# Mutating a minibinder against a chitin-binding domain protein

The target was a chitin-binding type-2 domain-containing protein from the repleta group.

Target sequence: MWLRILISLILVQYLNAECDVCQTNRAACHSQNTYSICINGEASKKVITCPTNYVCTGGKYICYPESHNDPICKPVVDLNAYCNAIGKATSYENKDDPTCKSFIYCYENGSTGQLLGRIYQCSNPNKPYFNGVECDAVKPDSCT

Starting binder sequence: GLIAYLITKLSPENKEIVYELIENYPQLIRFEIQGMRRQIREVRRRNPRNRRRLIRRIRRRARRHIRNIRIEAPIVTLEIILEML

Structure prediction before any mutation:
């Protein structure tokens, strides 16, 4: 039980370990379809969007057609499964939203104790960007 | 032009990064053409009554995407070079 819980926590962290990290192709993917070029191992502040229907990859040319390629920044398809795999009821970045104006909220189902996941928008117009902890006024460099 | 001039000011390592960035754009254009060809083959296989109109729209969309790639390429390249300097 303890080992499976530790492995799950490590695996969840590893699922997007390459996201926002400079790869050998000298790019850091920030979402499914956005990236920055890496200068001296650090992501530049210019966020570039892949063309329509392309995804950001670790491949030589960075952007590849989505029909045949998997993005580095993995989409979250099942929010409830995502929240239960982490096992912590708090807010997380929504990497499927490159603007950073939304976040994933994980919360407990009072009757079952299982976690549920929902996407919320940052509702305060003075704090429209989710920074990894809370909605804030400052747009993170990885966002469009 | 301006980009060629500014490239001369870069370190050898940063020149390599910029040249690799520039080479990505021809490949994106090749992907657009390949995608267009696949879509046209599918339309011809289905052989719908409006196939000429569909093929014309597929080609127009691909040309628009390629034009957008060509417009963005120097802008993105310049912004990266300026960050290096």
């Amino acid at each position: 039980m303890w080992l499976r819980i530790l492995i799950s926590l490590i695996l969840v962290q590893y699922l997007n370990a390459e996201c926002d990290v400079c790869q050998t192709n000298r790019a850091a993917c920030h979402s499914q379809n956005t990236y920055s070029i890496c200068i001296n191992g650090e992501a530049s502040k210019k966020v570039i969007t892949c063309p329509t229907n392309y995804v950001c990859t670790g491949g030589k040319y960075i952007c590849y057609p989505e029909s045949h390629n998997d993005p580095i920044c993995k989409p979250v398809v099942d929010l409830n499964a995502y929240c239960n795999a982490i096992g912590k009821a708090t807010s997380y970045e929504n990497k499927d939203d490159p603007t950073c104006k939304s976040f994933i909220y994980c919360y407990e189902n009072g009757s079952t104790g299982q976690l549920l996941g929902r996407i919320y928008q940052c509702s305060n117009p003075n704090k429209p960007y989710f920074n990894g902890v809370e909605c804030d006024a400052v747009k993170p460099d990885s966002c469009t | 032009g301006l980009i060629a001039y500014l490239i001369t000011k870069l370190s050898p390592e940063n020149k390599e990064i910029v040249y690799e960035l520039i080479e990505n754009y021809p490949q994106l254009i090749r992907f657009e053409i390949q995608g267009m060809r696949r879509q046209i083959r599918e339309v011809r296989r289905r052989n719908p009554r409006n196939r000429r109109r569909l093929i014309r729209r597929i080609r127009r969309r691909a040309r628009r995407h390629i034009r957008n790639i060509r417009i963005e390429a120097p802008i993105v390249t310049l912004e990266i070079i300026l960050e290096m300097l």

All structures and binding effects described here were predicted by computation, and none was measured.

## 1. Mutant H65R

His65, in the binder's third helix, had no steady contact with the target. With arginine there, the mutant ranked far worse than the starting design and was discarded. The model found no reliable bound arrangement, leaving no contacts to explain the drop.

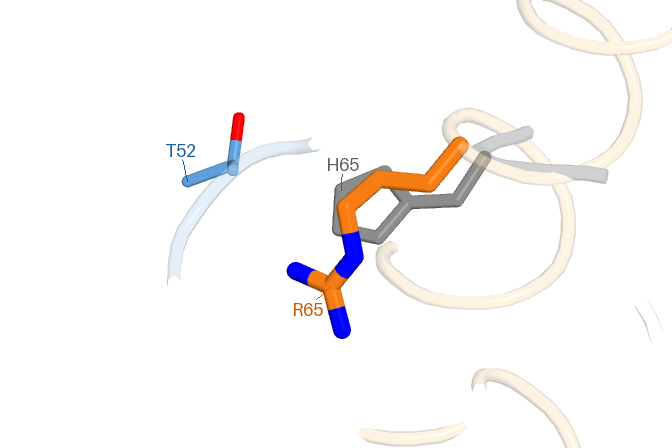
H65R near target Thr52, with the old side chain in gray, the new one in orange and the target in blue. Here and below, any dashes link polar atoms that lie close in one sampled model; some don't hold up in repeat predictions, and the text doesn't count them.

## 2. Mutant E13K

Lysine replaced Glu13, a second-helix residue that only grazed target Arg26 and Asn40. The mutant was predicted to bind better and became the best design so far; only mutations that improved the ranking were carried forward. Lys13 merely brushed Asn40, so direct contacts did not explain the gain, though the charge reversal may have acted at longer range.

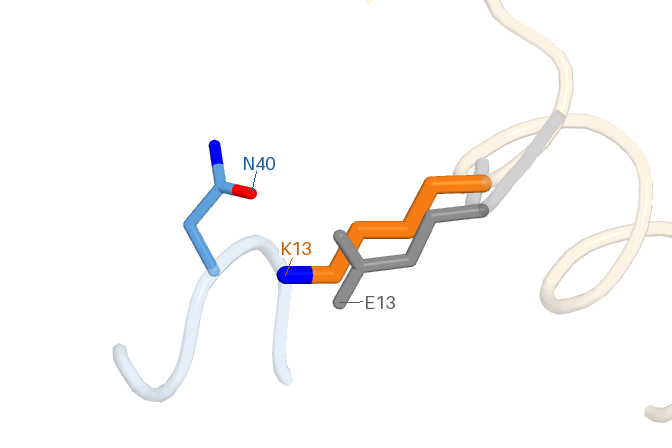
E13K beside target Asn40.

## 3. Mutant Q27K

Gln27 in helix 2, which rested against target Tyr61, was changed to lysine. By the model, binding became far less likely. No dependable complex emerged, perhaps because a neutral amide suited this aromatic surface better than a charged group that is costly to shield from water.

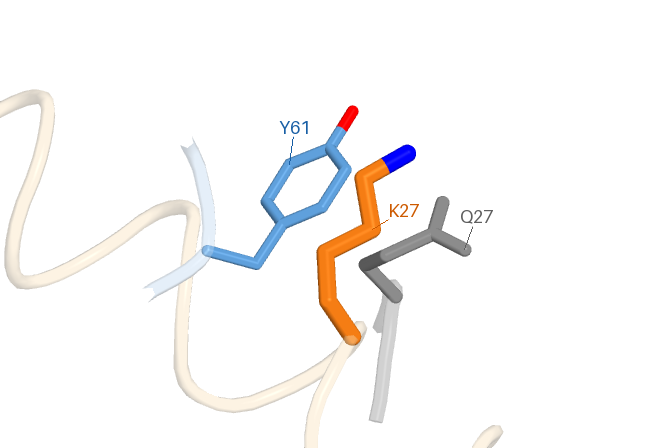
Q27K beside target Tyr61.

## 4. Mutant N14M

Methionine took the place of Asn14, which lay in helix 2 just within reach of target Ile39. This mutant ranked far worse. Met14 did pack against Ile39, a normally favorable hydrophobic pairing that could not account for the loss. Asparagine may have mattered to the binder's own local structure.

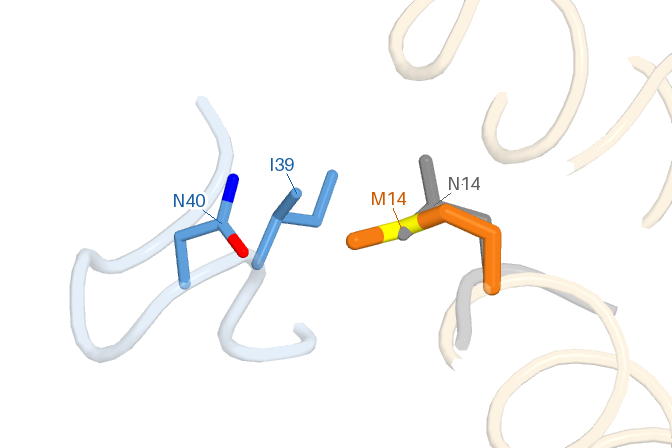
N14M with target Ile39 and Asn40.

## 5. Mutant E79T

Glu79 in helix 3 lay against target Lys46 and formed a salt bridge with it. Substituting threonine left the ranking about the same. Thr79 kept the packing without the charge pairing, suggesting that this salt bridge contributed little.

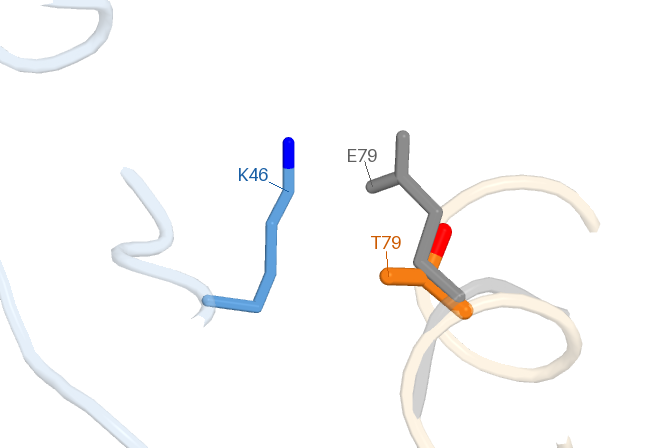
E79T next to target Lys46.

## 6. Mutant V76W

Val76, a helix 3 residue in contact with target Ile48, became tryptophan. Predicted binding was far worse. The model could not place the binder with any certainty, plausibly because the large indole ring did not fit the space that valine had occupied.

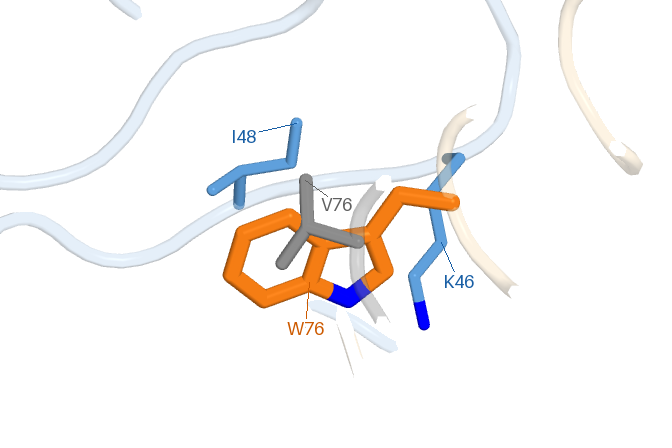
V76W with target Lys46 and Ile48.

## 7. Mutant H65R

Arginine again replaced His65, now in the design carrying Lys13, where the histidine lightly touched target Asn53. The mutant ranked better, and H65R joined E13K in the best design so far.

Arg65 hydrogen-bonded to the backbone and side chain of target Thr52. Elsewhere, binder Ile69 lost its packing against target Pro51, and binder Glu83 lost a hydrogen bond to target Ser44. Arginine's long reach suited the new bonds, but the benefit could also have come from removing histidine. The contrast with mutant 1 showed that a mutation's predicted effect could depend on the rest of the sequence.

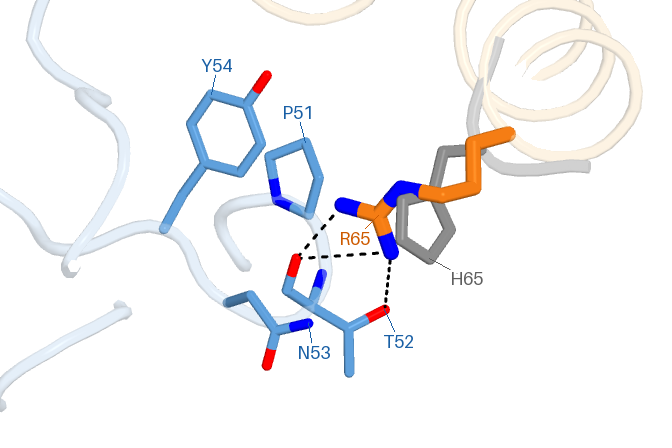
H65R with target Pro51, Thr52, Asn53 and Tyr54.

## 8. Mutant G35A

Gly35 in helix 2 made no lasting target contact and was mutated to alanine. The model rated binding about as likely as before. Ala35 also stayed clear of the target, and alanine's greater preference for helices brought no evident benefit.

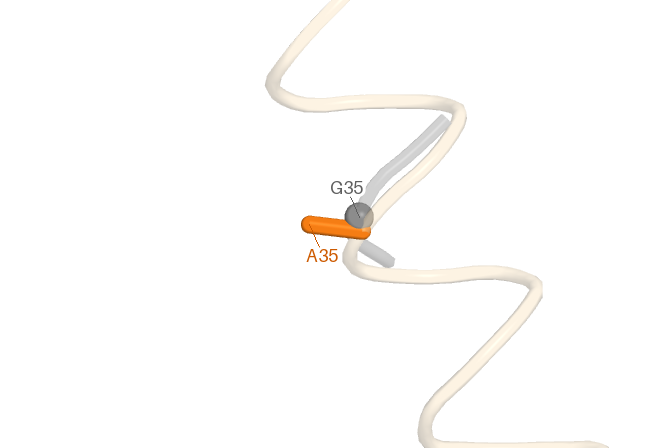
G35A, with no target residue near enough to draw.

## 9. Mutant P26I

Isoleucine replaced Pro26, another helix 2 residue without a steady partner on the target. The mutant was predicted to bind better, so the best design so far now carried E13K, H65R and P26I. Ile26 gained no stable target contact. Because proline lacks the backbone amide hydrogen used in helical bonding, its replacement may have steadied the helix presenting binder Gln27, Leu28 and Phe31.

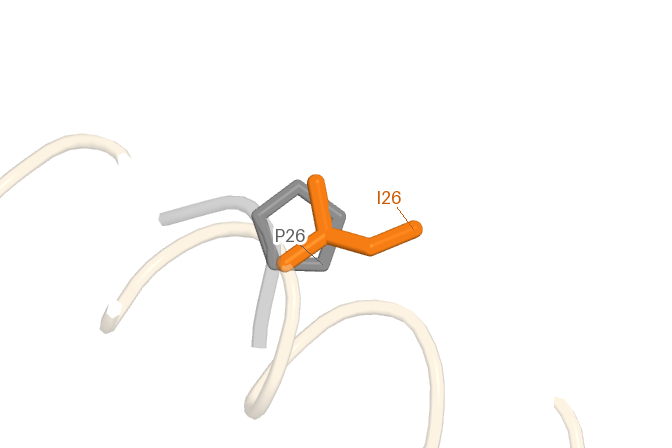
P26I, with no target residue close enough to show.

## 10. Mutant F31K

Phe31 in helix 2, nestled against target Tyr54, Tyr64 and Pro65, was exchanged for lysine. The result ranked worse. Lys31 retained only the Tyr64 contact, suggesting that a flexible, charged chain could not cover this patch of rings as the flat, hydrophobic phenyl group had.

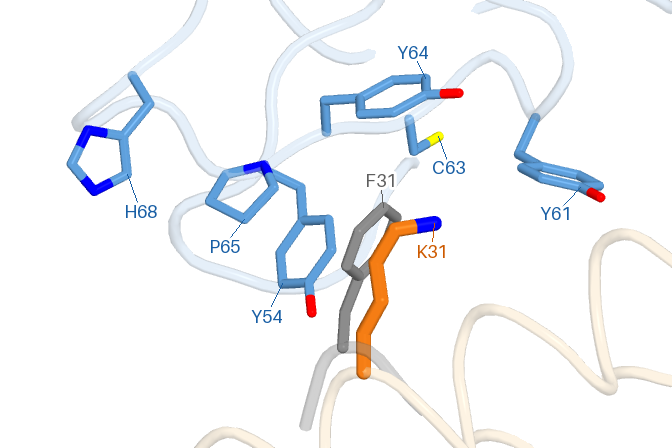
F31K among target residues including Tyr54, Tyr64 and Pro65.

## 11. Mutant E16N

Glu16 in helix 2 formed a salt bridge with target Arg26. Changing it to asparagine made little difference to predicted binding. The shorter, neutral Asn16 had no persistent target contact. The bridge was apparently dispensable, perhaps because binder Glu20 also paired with Arg26.

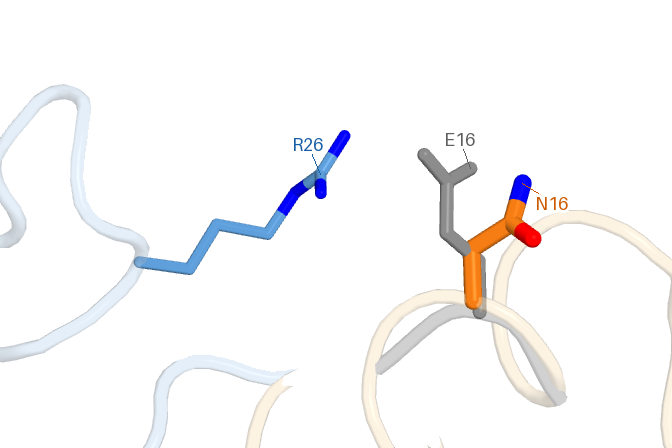
E16N near target Arg26.

## 12. Mutant I69L

Ile69 in helix 3, by now only skimming target Pro51, was replaced with leucine. The two designs ranked about equally. Leu69 made the same marginal contact, so the branching of this hydrophobic side chain seemed unimportant.

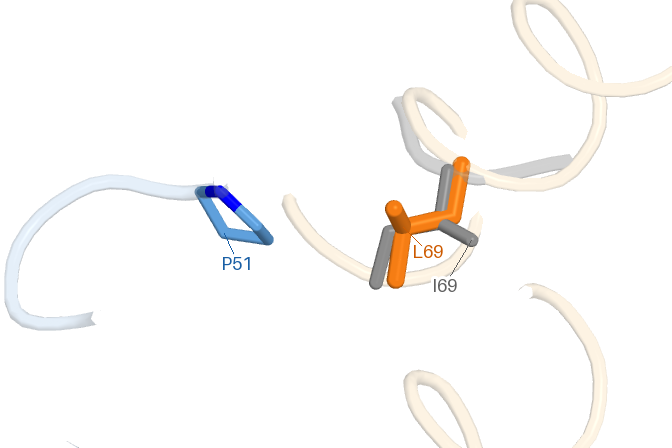
I69L beside target Pro51.

## 13. Mutant M84I

Met84, near the end of helix 3, leaned on target Ile39. With isoleucine in its place, predicted binding was essentially unchanged. Ile84 preserved the contact, suggesting that either hydrophobic residue could serve. Elsewhere, binder Glu23 gained a salt bridge to target Lys60, while binder Ile17 and Glu83 lost their packing against target Arg26 and Ile39, respectively.

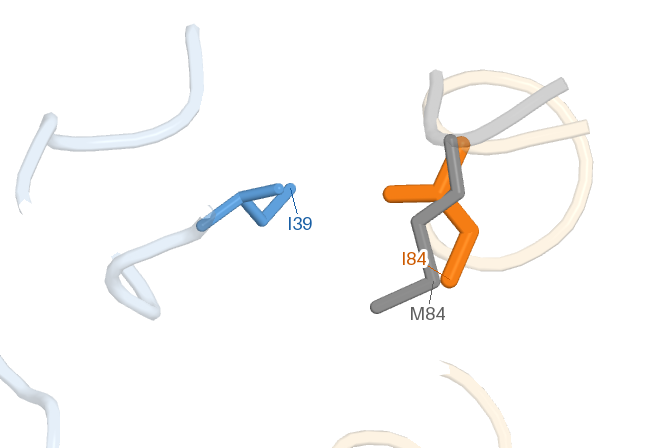
M84I next to target Ile39.

## 14. Mutant V76F

Phenylalanine was substituted for Val76, which still sat against target Ile48. The model judged this mutant far less likely to bind. As with tryptophan, it yielded no well-defined complex, strengthening the inference that this part of helix 3 had no room for an aromatic ring.

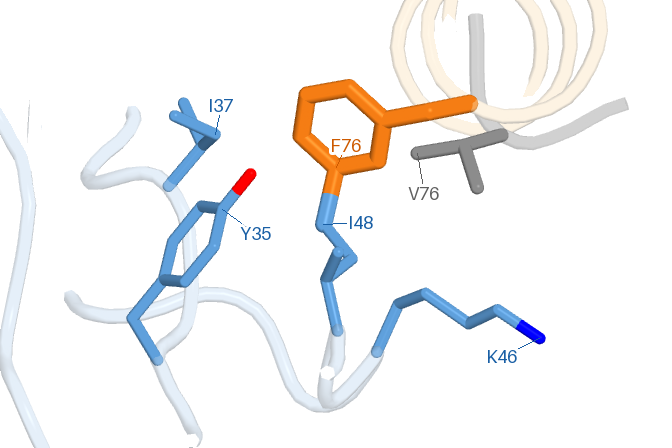
V76F with target Tyr35, Ile37, Lys46 and Ile48.

## 15. Mutant R65S

Arg65 in helix 3, hydrogen-bonded to the backbone of target Thr52, was shortened to serine. The ranking hardly moved, and arginine was retained. Ser65 had no steady target contact, so the bond to Thr52 appeared unnecessary in this design. The earlier gain may have owed more to the loss of histidine.

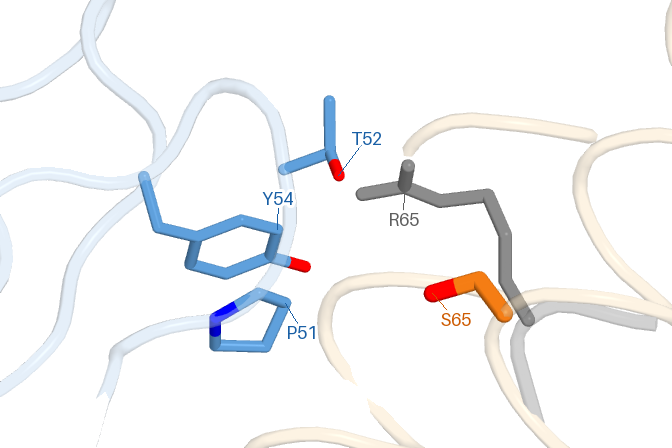
R65S with target Pro51, Thr52 and Tyr54.

## 16. Mutant E20D

Aspartate replaced Glu20, a helix 2 salt-bridge partner of target Arg26. This mutant was predicted to bind about as well as the best design so far. Asp20 maintained the bridge, and binder Glu16 gained packing against Arg26. The flexible arginine could probably accommodate either length of acid.

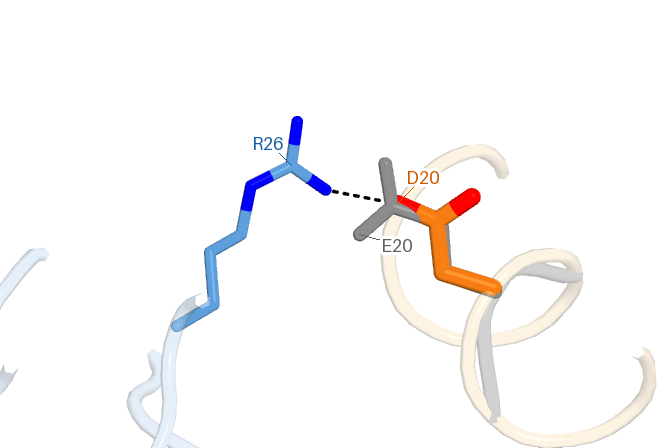
E20D beside target Arg26.

## 17. Mutant V76A

Val76, the helix 3 neighbor of target Ile48, was trimmed to alanine. By the model, binding was about equally likely. Ala76 still reached Ile48. Together with the tryptophan and phenylalanine mutants, this suggested an upper limit on size, with no particular need for valine.

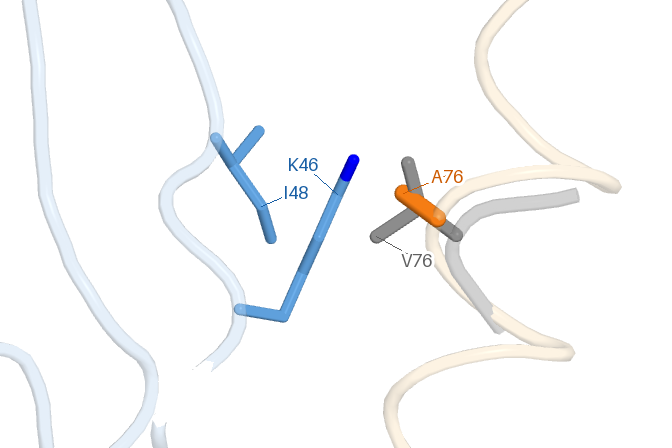
V76A with target Lys46 and Ile48.

## 18. Mutant P74V

Pro74 in helix 3 had no sustained contact with the target and was changed to valine. The mutant ranked about the same. Val74 likewise stayed off the target, although binder Leu28 gained packing against target Cys63. Removing a helical proline was evidently not a general route to improvement.

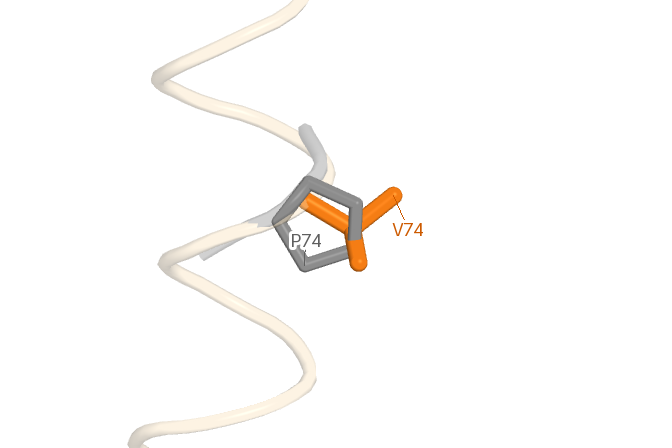
P74V, with no target residue within drawing distance.

## The final design and what the target favored

The best design overall carried E13K, P26I and H65R. It ranked far better than the start, and the model was confident of its interface.

Final binder sequence: GLIAYLITKLSPKNKEIVYELIENYIQLIRFEIQGMRRQIREVRRRNPRNRRRLIRRIRRRARRRIRNIRIEAPIVTLEIILEML

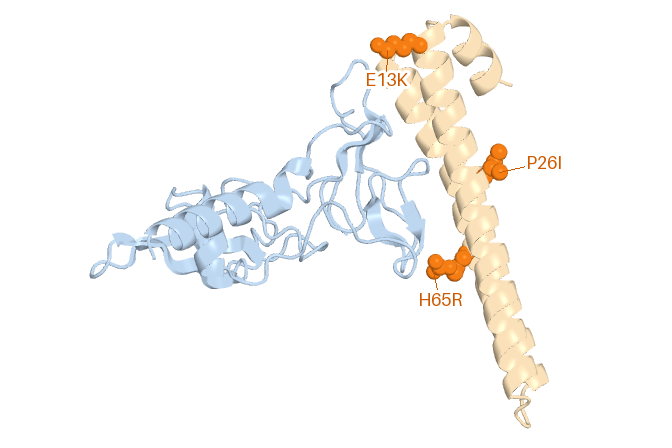
The final complex, with the target in pale blue, the binder in pale orange and the mutated side chains as orange spheres.

The predictions favored a binder that laid helices 2 and 3 across the target's aromatic and aliphatic surface. The clearest preferences were for aromatic Phe31 against target Tyr54, Tyr64 and Pro65, neutral Gln27 against target Tyr61, and a small nonpolar residue at position 76 against target Ile48. Either methionine or isoleucine at position 84 suited target Ile39. Binder Leu21 on target Ile37, and binder Leu28 and Glu32 on target Tyr54, also formed part of the interface but were never varied.

Binder acids at positions 16 and 20 paired with target Arg26, and Glu79 with target Lys46. The bridge from either 16 or 79 could be given up, and position 20 accepted a shorter acid.

The gains came from outside the main packing surface, where the model preferred lysine to glutamate at 13, isoleucine to proline at 26 and, once Lys13 was present, arginine to histidine at 65, with serine later doing about as well. The predictions argued against bulky aromatics at 76, lysine at 27 or 31, and methionine in place of Asn14.